# Refining a minibinder against a Bacillota PH domain-containing protein

The target is a PH domain-containing protein from Bacillota, of which this sequence may represent a single domain.

Target sequence: MFEQDMESALDNQKLKEEWVAALLGLMRQLKEWTVEQIKVWQAEAGDRVIPNVIELTTERNEQYIGRYYAPMLVITAENCLVEILPAGRFAIGAIGRVDMMSGRRSYSFLYSRRKGWVCMENRRPLTKELYLELLNQLA

Its binding site combines beta strands, neighboring loops and a helical surface, and is approached by an 81-residue minibinder.

Starting design: MSVEAELFMFLQVLAVIFKSGSDPANVRIYWGGKKPPTFKEFLEEAREFAKRHGLDAEELIRIAKEGLKAVQRYIERFRRR

Backbone model:
Amino acid sequence: MFEQDMESALDNQKLKEEWVAALLGLMRQLKEWTVEQIKVWQAEAGDRVIPNVIELTTERNEQYIGRYYAPMLVITAENCLVEILPAGRFAIGAIGRVDMMSGRRSYSFLYSRRKGWVCMENRRPLTKELYLELLNQLA
Amino acid sequence: MSVEAELFMFLQVLAVIFKSGSDPANVRIYWGGKKPPTFKEFLEEAREFAKRHGLDAEELIRIAKEGLKAVQRYIERFRRR
């Protein structure tokens, strides 16, 4: 009984480490894709628009894995603010979820070991092309 | 870029960062095609902008700390000048 509690704590720690690593990888990828796209927009529009990507950390406290710091992104422009942040974790088939939000509109990405990151609303794998589609819809 | 648009950009970014409560050392800002500044460098850019345009930097920082609604109200007043 006591050893099962210790083994569950070790499993939860491994899950935490896996989730945090997945978050760091996702946020780095999204930041890179967004920065590249901002350069394209800047080249097309000249100096009239200055979109920004802000990398932040957020403190999370979640069942079983406890407290941790997670990355989040905020994309700002004159007329939009898009937040990309960890939400909660799903119990069934996914290790966790990230939400991409602007006002009352949102998309969610689910992470699983088998599929990686997948957009919940359309079941498409997360690619640069999909991400930029969603970013354009939210902006 | 207009003075108003640049002012709004500085205030909006600062307001986001202040609301987040993030440790300043962990904040990174990627803007336009420029080399990304640290938060300290971004804040200094905002102070230099204020100085160039005769604006009170400490007032701008206070407004950003109040939040995005305060920023919007300030920009509307600035636009009426």

The site includes target N52 to T57, V74, T76, A77 and L81 in strands, target D47 to P51 and E78 in loops, and helical target residues K31, V35, I38 and K39. All structures and binding changes here are computed, not measured.

Each step modifies the reference, meaning the best design so far, and is compared with it. Residues belong to the binder unless labeled as the target's.

## Step 1: S20V and R28Q

S20, in the first helix, rests against target L56, while strand residue R28 pairs its backbone with target E55. The modelled interface deteriorates sharply. V20 also reaches target M72 and Q28 keeps the pairing, but the I17 contact with target I54 and Y30 packing against target E55 disappear. Branched valine may crowd the helix, though neither substitution is isolated.

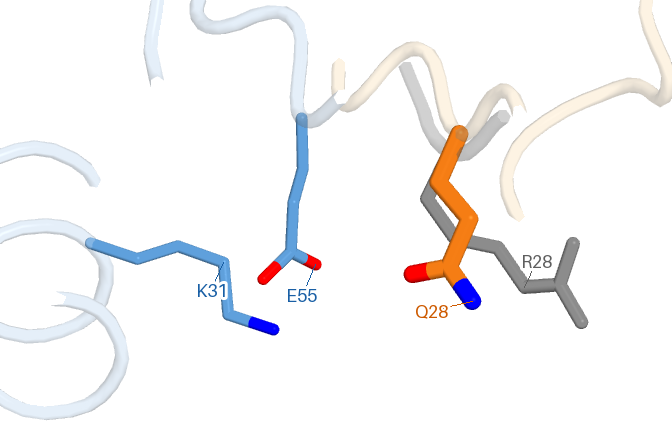
R28Q beside target K31 and E55, with the old side chain gray, the new one orange and target residues blue. In every panel, a dashed line is a polar contact in that particular model; some don't hold up in repeat predictions, and the text doesn't count them.

## Step 2: S20L

The small serine against target L56 now changes alone. The calculation strongly disfavors the substitution. L20 adds target M72, but V27 loses target L56. Together with valine, this suggests that extra bulk here displaces neighboring contacts.

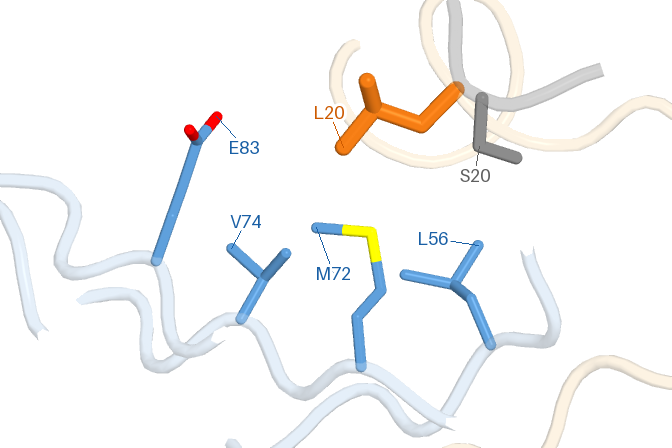
S20L with target L56, M72, V74 and E83.

## Step 3: A5L and I29V

Helical A5 grazes target E78, and strand residue I29 grazes target V53. The pair is predicted to be neutral. L5 meets target I50 and E78, while V29 only brushes target V53 and I54. The added packing may be too peripheral to matter.

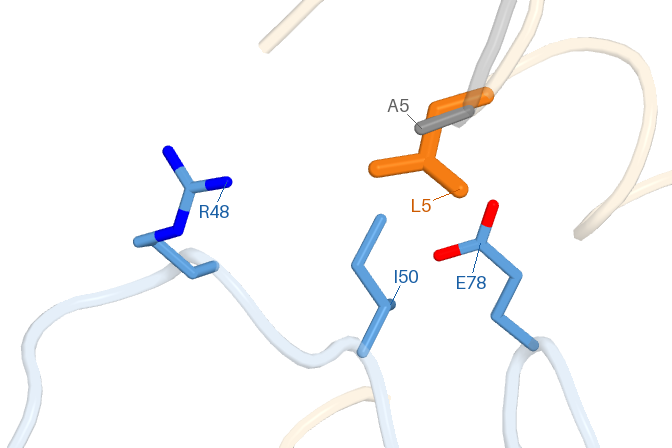
A5L with target R48, I50 and E78.

## Step 4: I17L and V27I

I17 in the first helix lies against target I54, and loop residue V27 against target L56. These conservative substitutions are expected to hurt considerably. I27 keeps its partner, but L17 only skims target I54 and L56. Despite new contacts elsewhere, leucine's different branching may spoil the hydrophobic fit.

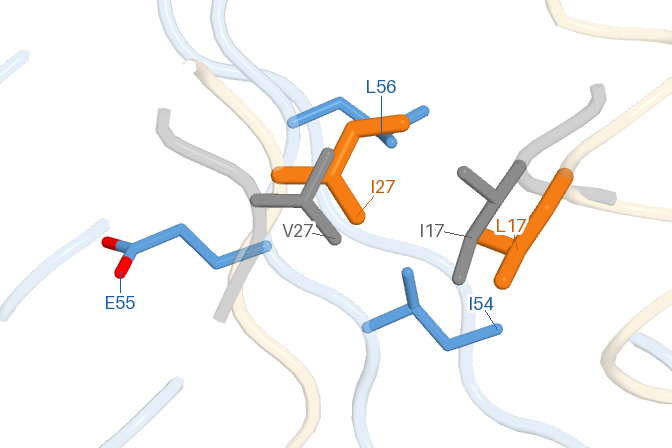
V27I and I17L with target I54, E55 and L56.

## Step 5: F8Q and V16L

Along the first helix, F8 contacts target E78, and V16 sits on target I54 and V74. The pair is predicted to diminish binding greatly. Q8 retains its partner, whereas L16 exchanges target I54 for target T76 and L81. Q12 and I17 both lose packing, suggesting that the longer leucine shifts the helix.

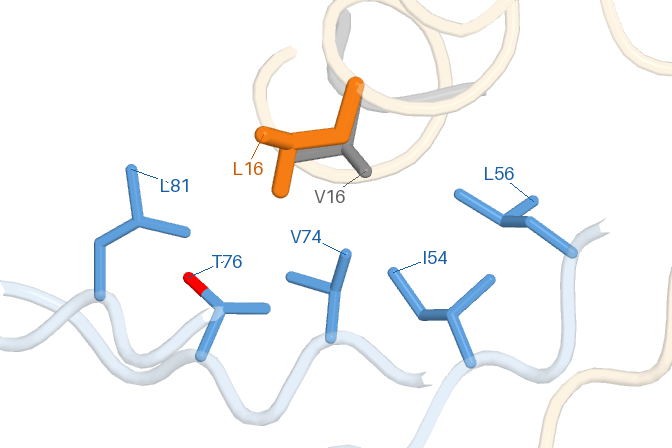
V16L with target I54, L56, V74, T76 and L81.

## Step 6: Y30R

Strand residue Y30 spans target K31, V35, V53 and E55, hydrogen-bonding to target E55 and the backbone of target V53. Arginine is predicted to be highly deleterious. The backbone bond survives, but the ring's contacts vanish and a positive charge approaches target K31. Lost packing and repulsion probably both contribute.

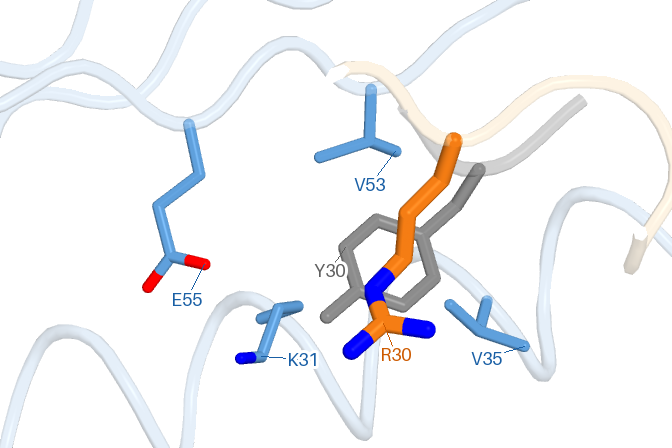
Y30R with target K31, V35, V53 and E55.

## Step 7: L68Y

L68, in the fourth helix, scarcely reaches target L81. The modelled interface is essentially unchanged in quality. Y68 settles against that leucine while I17 loses target I54, so gain and loss may cancel. The starting design remains the reference.

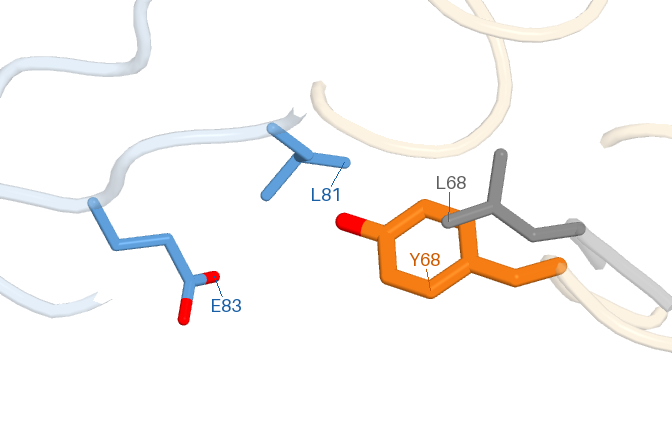
L68Y with target L81 and E83.

## Step 8: M1P

The N-terminal M1 has no lasting contact with the target. Proline is favored by the calculation and enters the reference. P1 merely brushes target D47, so the contacts do not explain the gain, although proline might restrain a flexible terminus.

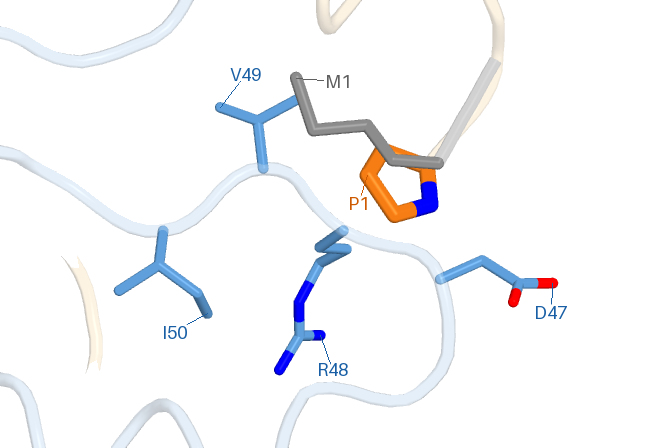
M1P with target D47, R48, V49 and I50.

## Step 9: M9F and G32Y

Helical M9 leans on target N52, and loop residue G32 lightly touches target I38, Q42 and P51. Together, the substitutions are strongly disfavored by the calculation. F9 keeps target N52, V13 loses it, and Y32 meets target Q42 and I50. The loop may need glycine's small size or backbone freedom.

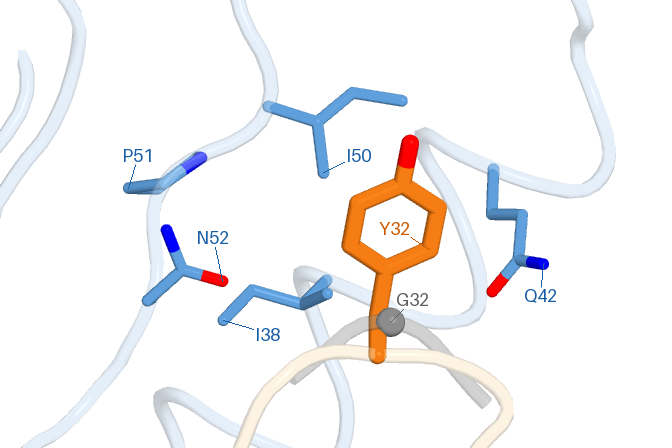
G32Y with target I38, Q42, I50, P51 and N52.

## Step 10: I17E

I17 makes a hydrophobic contact with target I54. Glutamate is expected to hurt. E17 finds no stable partner, although L68 gains target L81. A charged side chain is probably ill suited to this nonpolar patch.

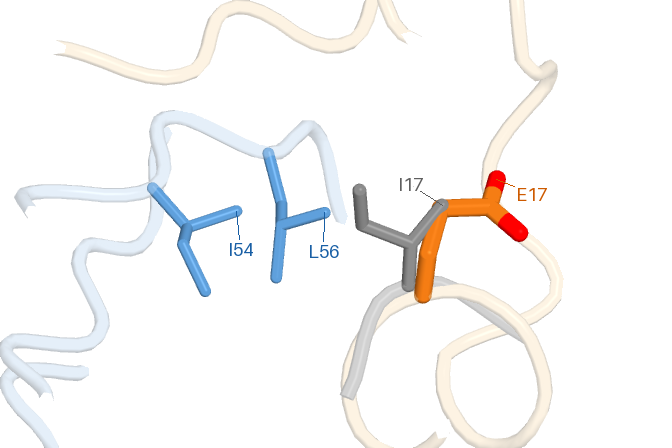
I17E with target I54 and L56.

## Step 11: S22W and G32Q

Loop residue S22 hydrogen-bonds to the backbone of target T57, while G32 skims target I38, Q42 and P51. The modelled interface deteriorates markedly. Q32 reaches target I50, but W22 has no lasting contact, and Q12 and I17 each lose an interaction. Either the missing serine bond or the replaced glycine could be responsible.

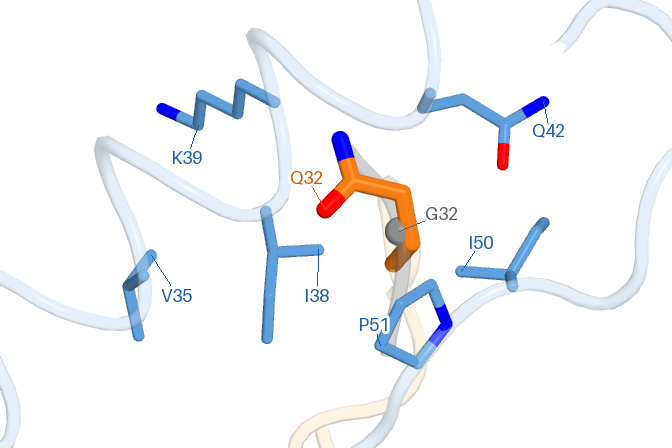
G32Q with target V35, I38, K39, Q42, I50 and P51.

## Step 12: W31Y and P37L

Both positions lie in loops, with W31 against target N52 and P37 making no consistent contact. The pair is predicted to be beneficial and is carried forward. Y31 only grazes target N52 and L37 stays unengaged, but new hydrogen bonds join Y30 to target K31 and the G32 backbone to target Q42. The loop may settle more favorably, through either substitution or both.

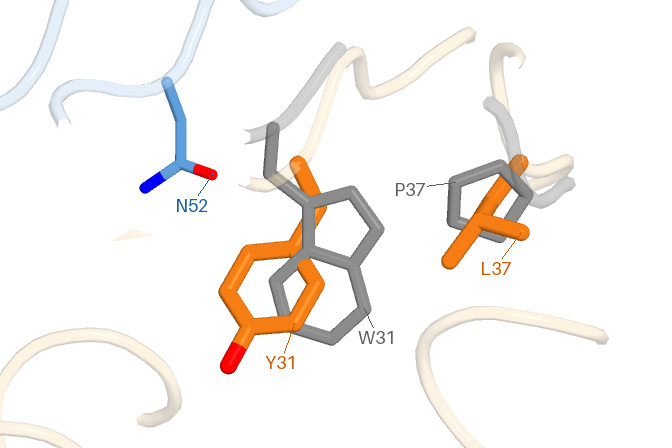
W31Y and P37L with target N52.

## Step 13: Q12H and V13Y

In the first helix, Q12 rests on target T76 and bonds to the backbone of target A77, while V13 touches target N52 and I54. The combination is predicted to diminish binding substantially. H12 moves to target L81, and Y13 hydrogen-bonds to target N52, V53 and T76, yet V16, S20 and R28 lose packing. New hydrogen bonds apparently cannot repay a disturbed fit.

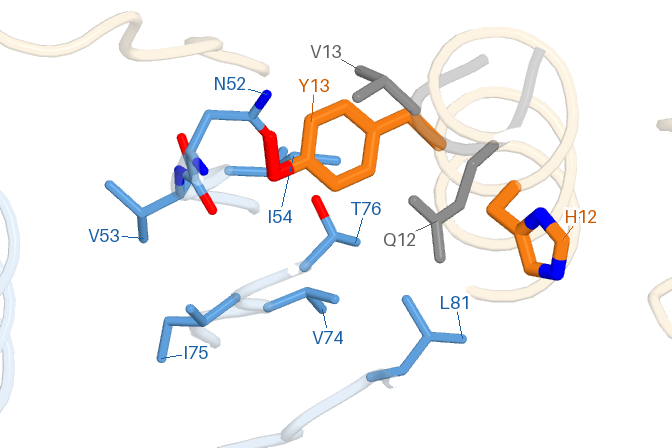
V13Y and Q12H with target N52, V53, I54, V74, T76 and L81.

## Step 14: Q12L and S22L

Q12 and S22 bond to the backbone at target A77 and T57, respectively. The calculation disfavors the two leucines. L12 lies against target T76 and L22 against target L56 and T58, but neither side chain can hydrogen-bond. That loss, with others at S20, R28 and G32, seems to outweigh new packing around target I50.

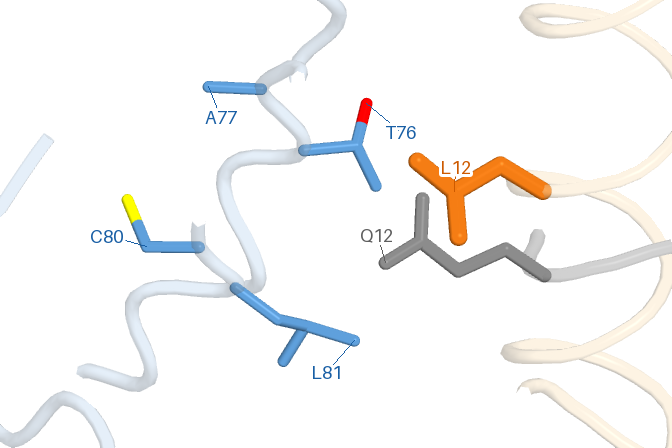
Q12L with target T76, A77, C80 and L81.

## Step 15: A5L

In the current reference, A5 just reaches target V49. Leucine alone is predicted to be neutral and is not retained. L5 contacts target E78, again suggesting that bulk at this edge adds little.

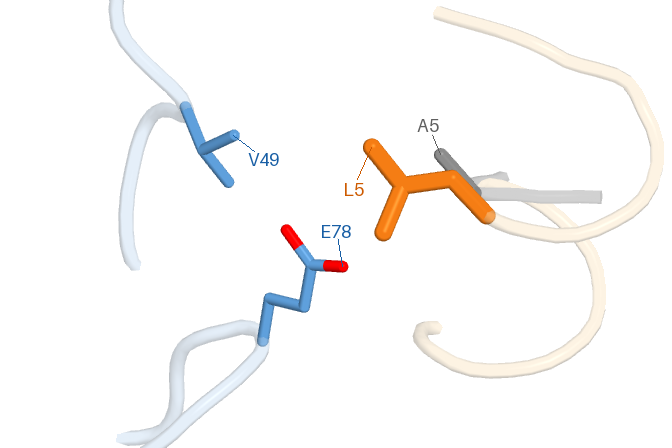
A5L with target V49 and E78.

## Step 16: M9F and N26K

M9 sits against target N52, and loop residue N26 brushes target E55 and T57. The modelled interface improves, and both substitutions join the reference. F9 covers target I50 and N52, P1 meets target I50, and S2 pairs backbones with target D47. Q12 switches its hydrogen bond from target A77 to target T76.

The aromatic ring may help seat the N-terminal region, while K26, still in marginal contact, could complement the charge of target E55. Neither is isolated, but the result points toward G32Y as the problem in step 9.

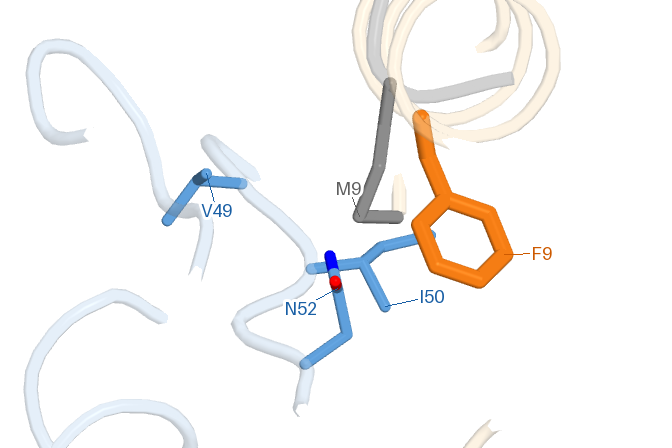
M9F with target V49, I50 and N52.

## Step 17: P1I and S22K

P1 touches target I50, while S22 touches target L56 and bonds to the backbone of target T57. The pair is expected neither to help nor to hurt, so the reference stands. I1 adds target D47, and K22 hydrogen-bonds to target T58 instead. New polar contacts may offset packing lost at V27, R28 and Y30.

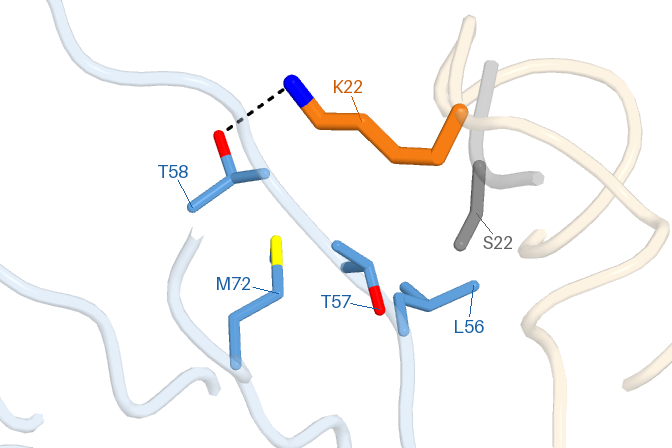
S22K with target L56, T57, T58 and M72.

## Step 18: V16L

V16, nestled against target I54 and V74, changes on its own. The substitution is predicted to be deleterious. L16 leaves both partners for target L81, and P1, S2 and F9 lose their contacts with the target loop. As in step 5, leucine seems too long for the space.

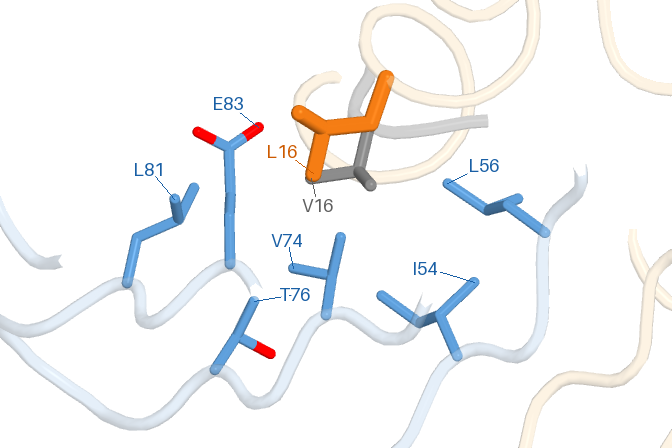
V16L with target I54, L56, V74, T76, L81 and E83.

## The final design: M1P, M9F, N26K, W31Y and P37L

The best design is the reference from step 16. The calculation strongly favors it over the start, and its interface is predicted with confidence.

Final sequence: PSVEAELFFFLQVLAVIFKSGSDPAKVRIYYGGKKPLTFKEFLEEAREFAKRHGLDAEELIRIAKEGLKAVQRYIERFRRR

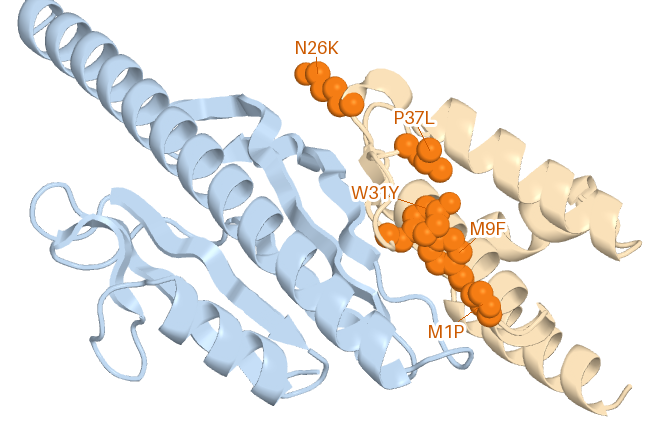
The final complex, with the target pale blue, the binder pale orange and side chains that differ from the start as orange spheres.

## What this target wants from a binder

The predictions favor a closely fitted helix beside a paired strand. Aliphatic V13, V16 and I17 cover target I54, while small S20 and V27 meet target L56. R28 and Y30 pair backbones with target E55 and V53, and position 30 suits an aromatic ring with a hydrogen-bonding hydroxyl. Positions 12 and 22 appear to prefer side chains that can hydrogen-bond. At the edges, the calculation favors P1 over methionine, F9 together with K26, and Y31 together with L37.

The predictions argue against leucine at 16 or 20, negative charge at 17 and positive charge at 30, near target K31. Less certainly, since the evidence comes from paired substitutions, they discourage enlarging V13 or G32. Across this site, added contacts tend not to improve the modelled interface when they displace existing ones.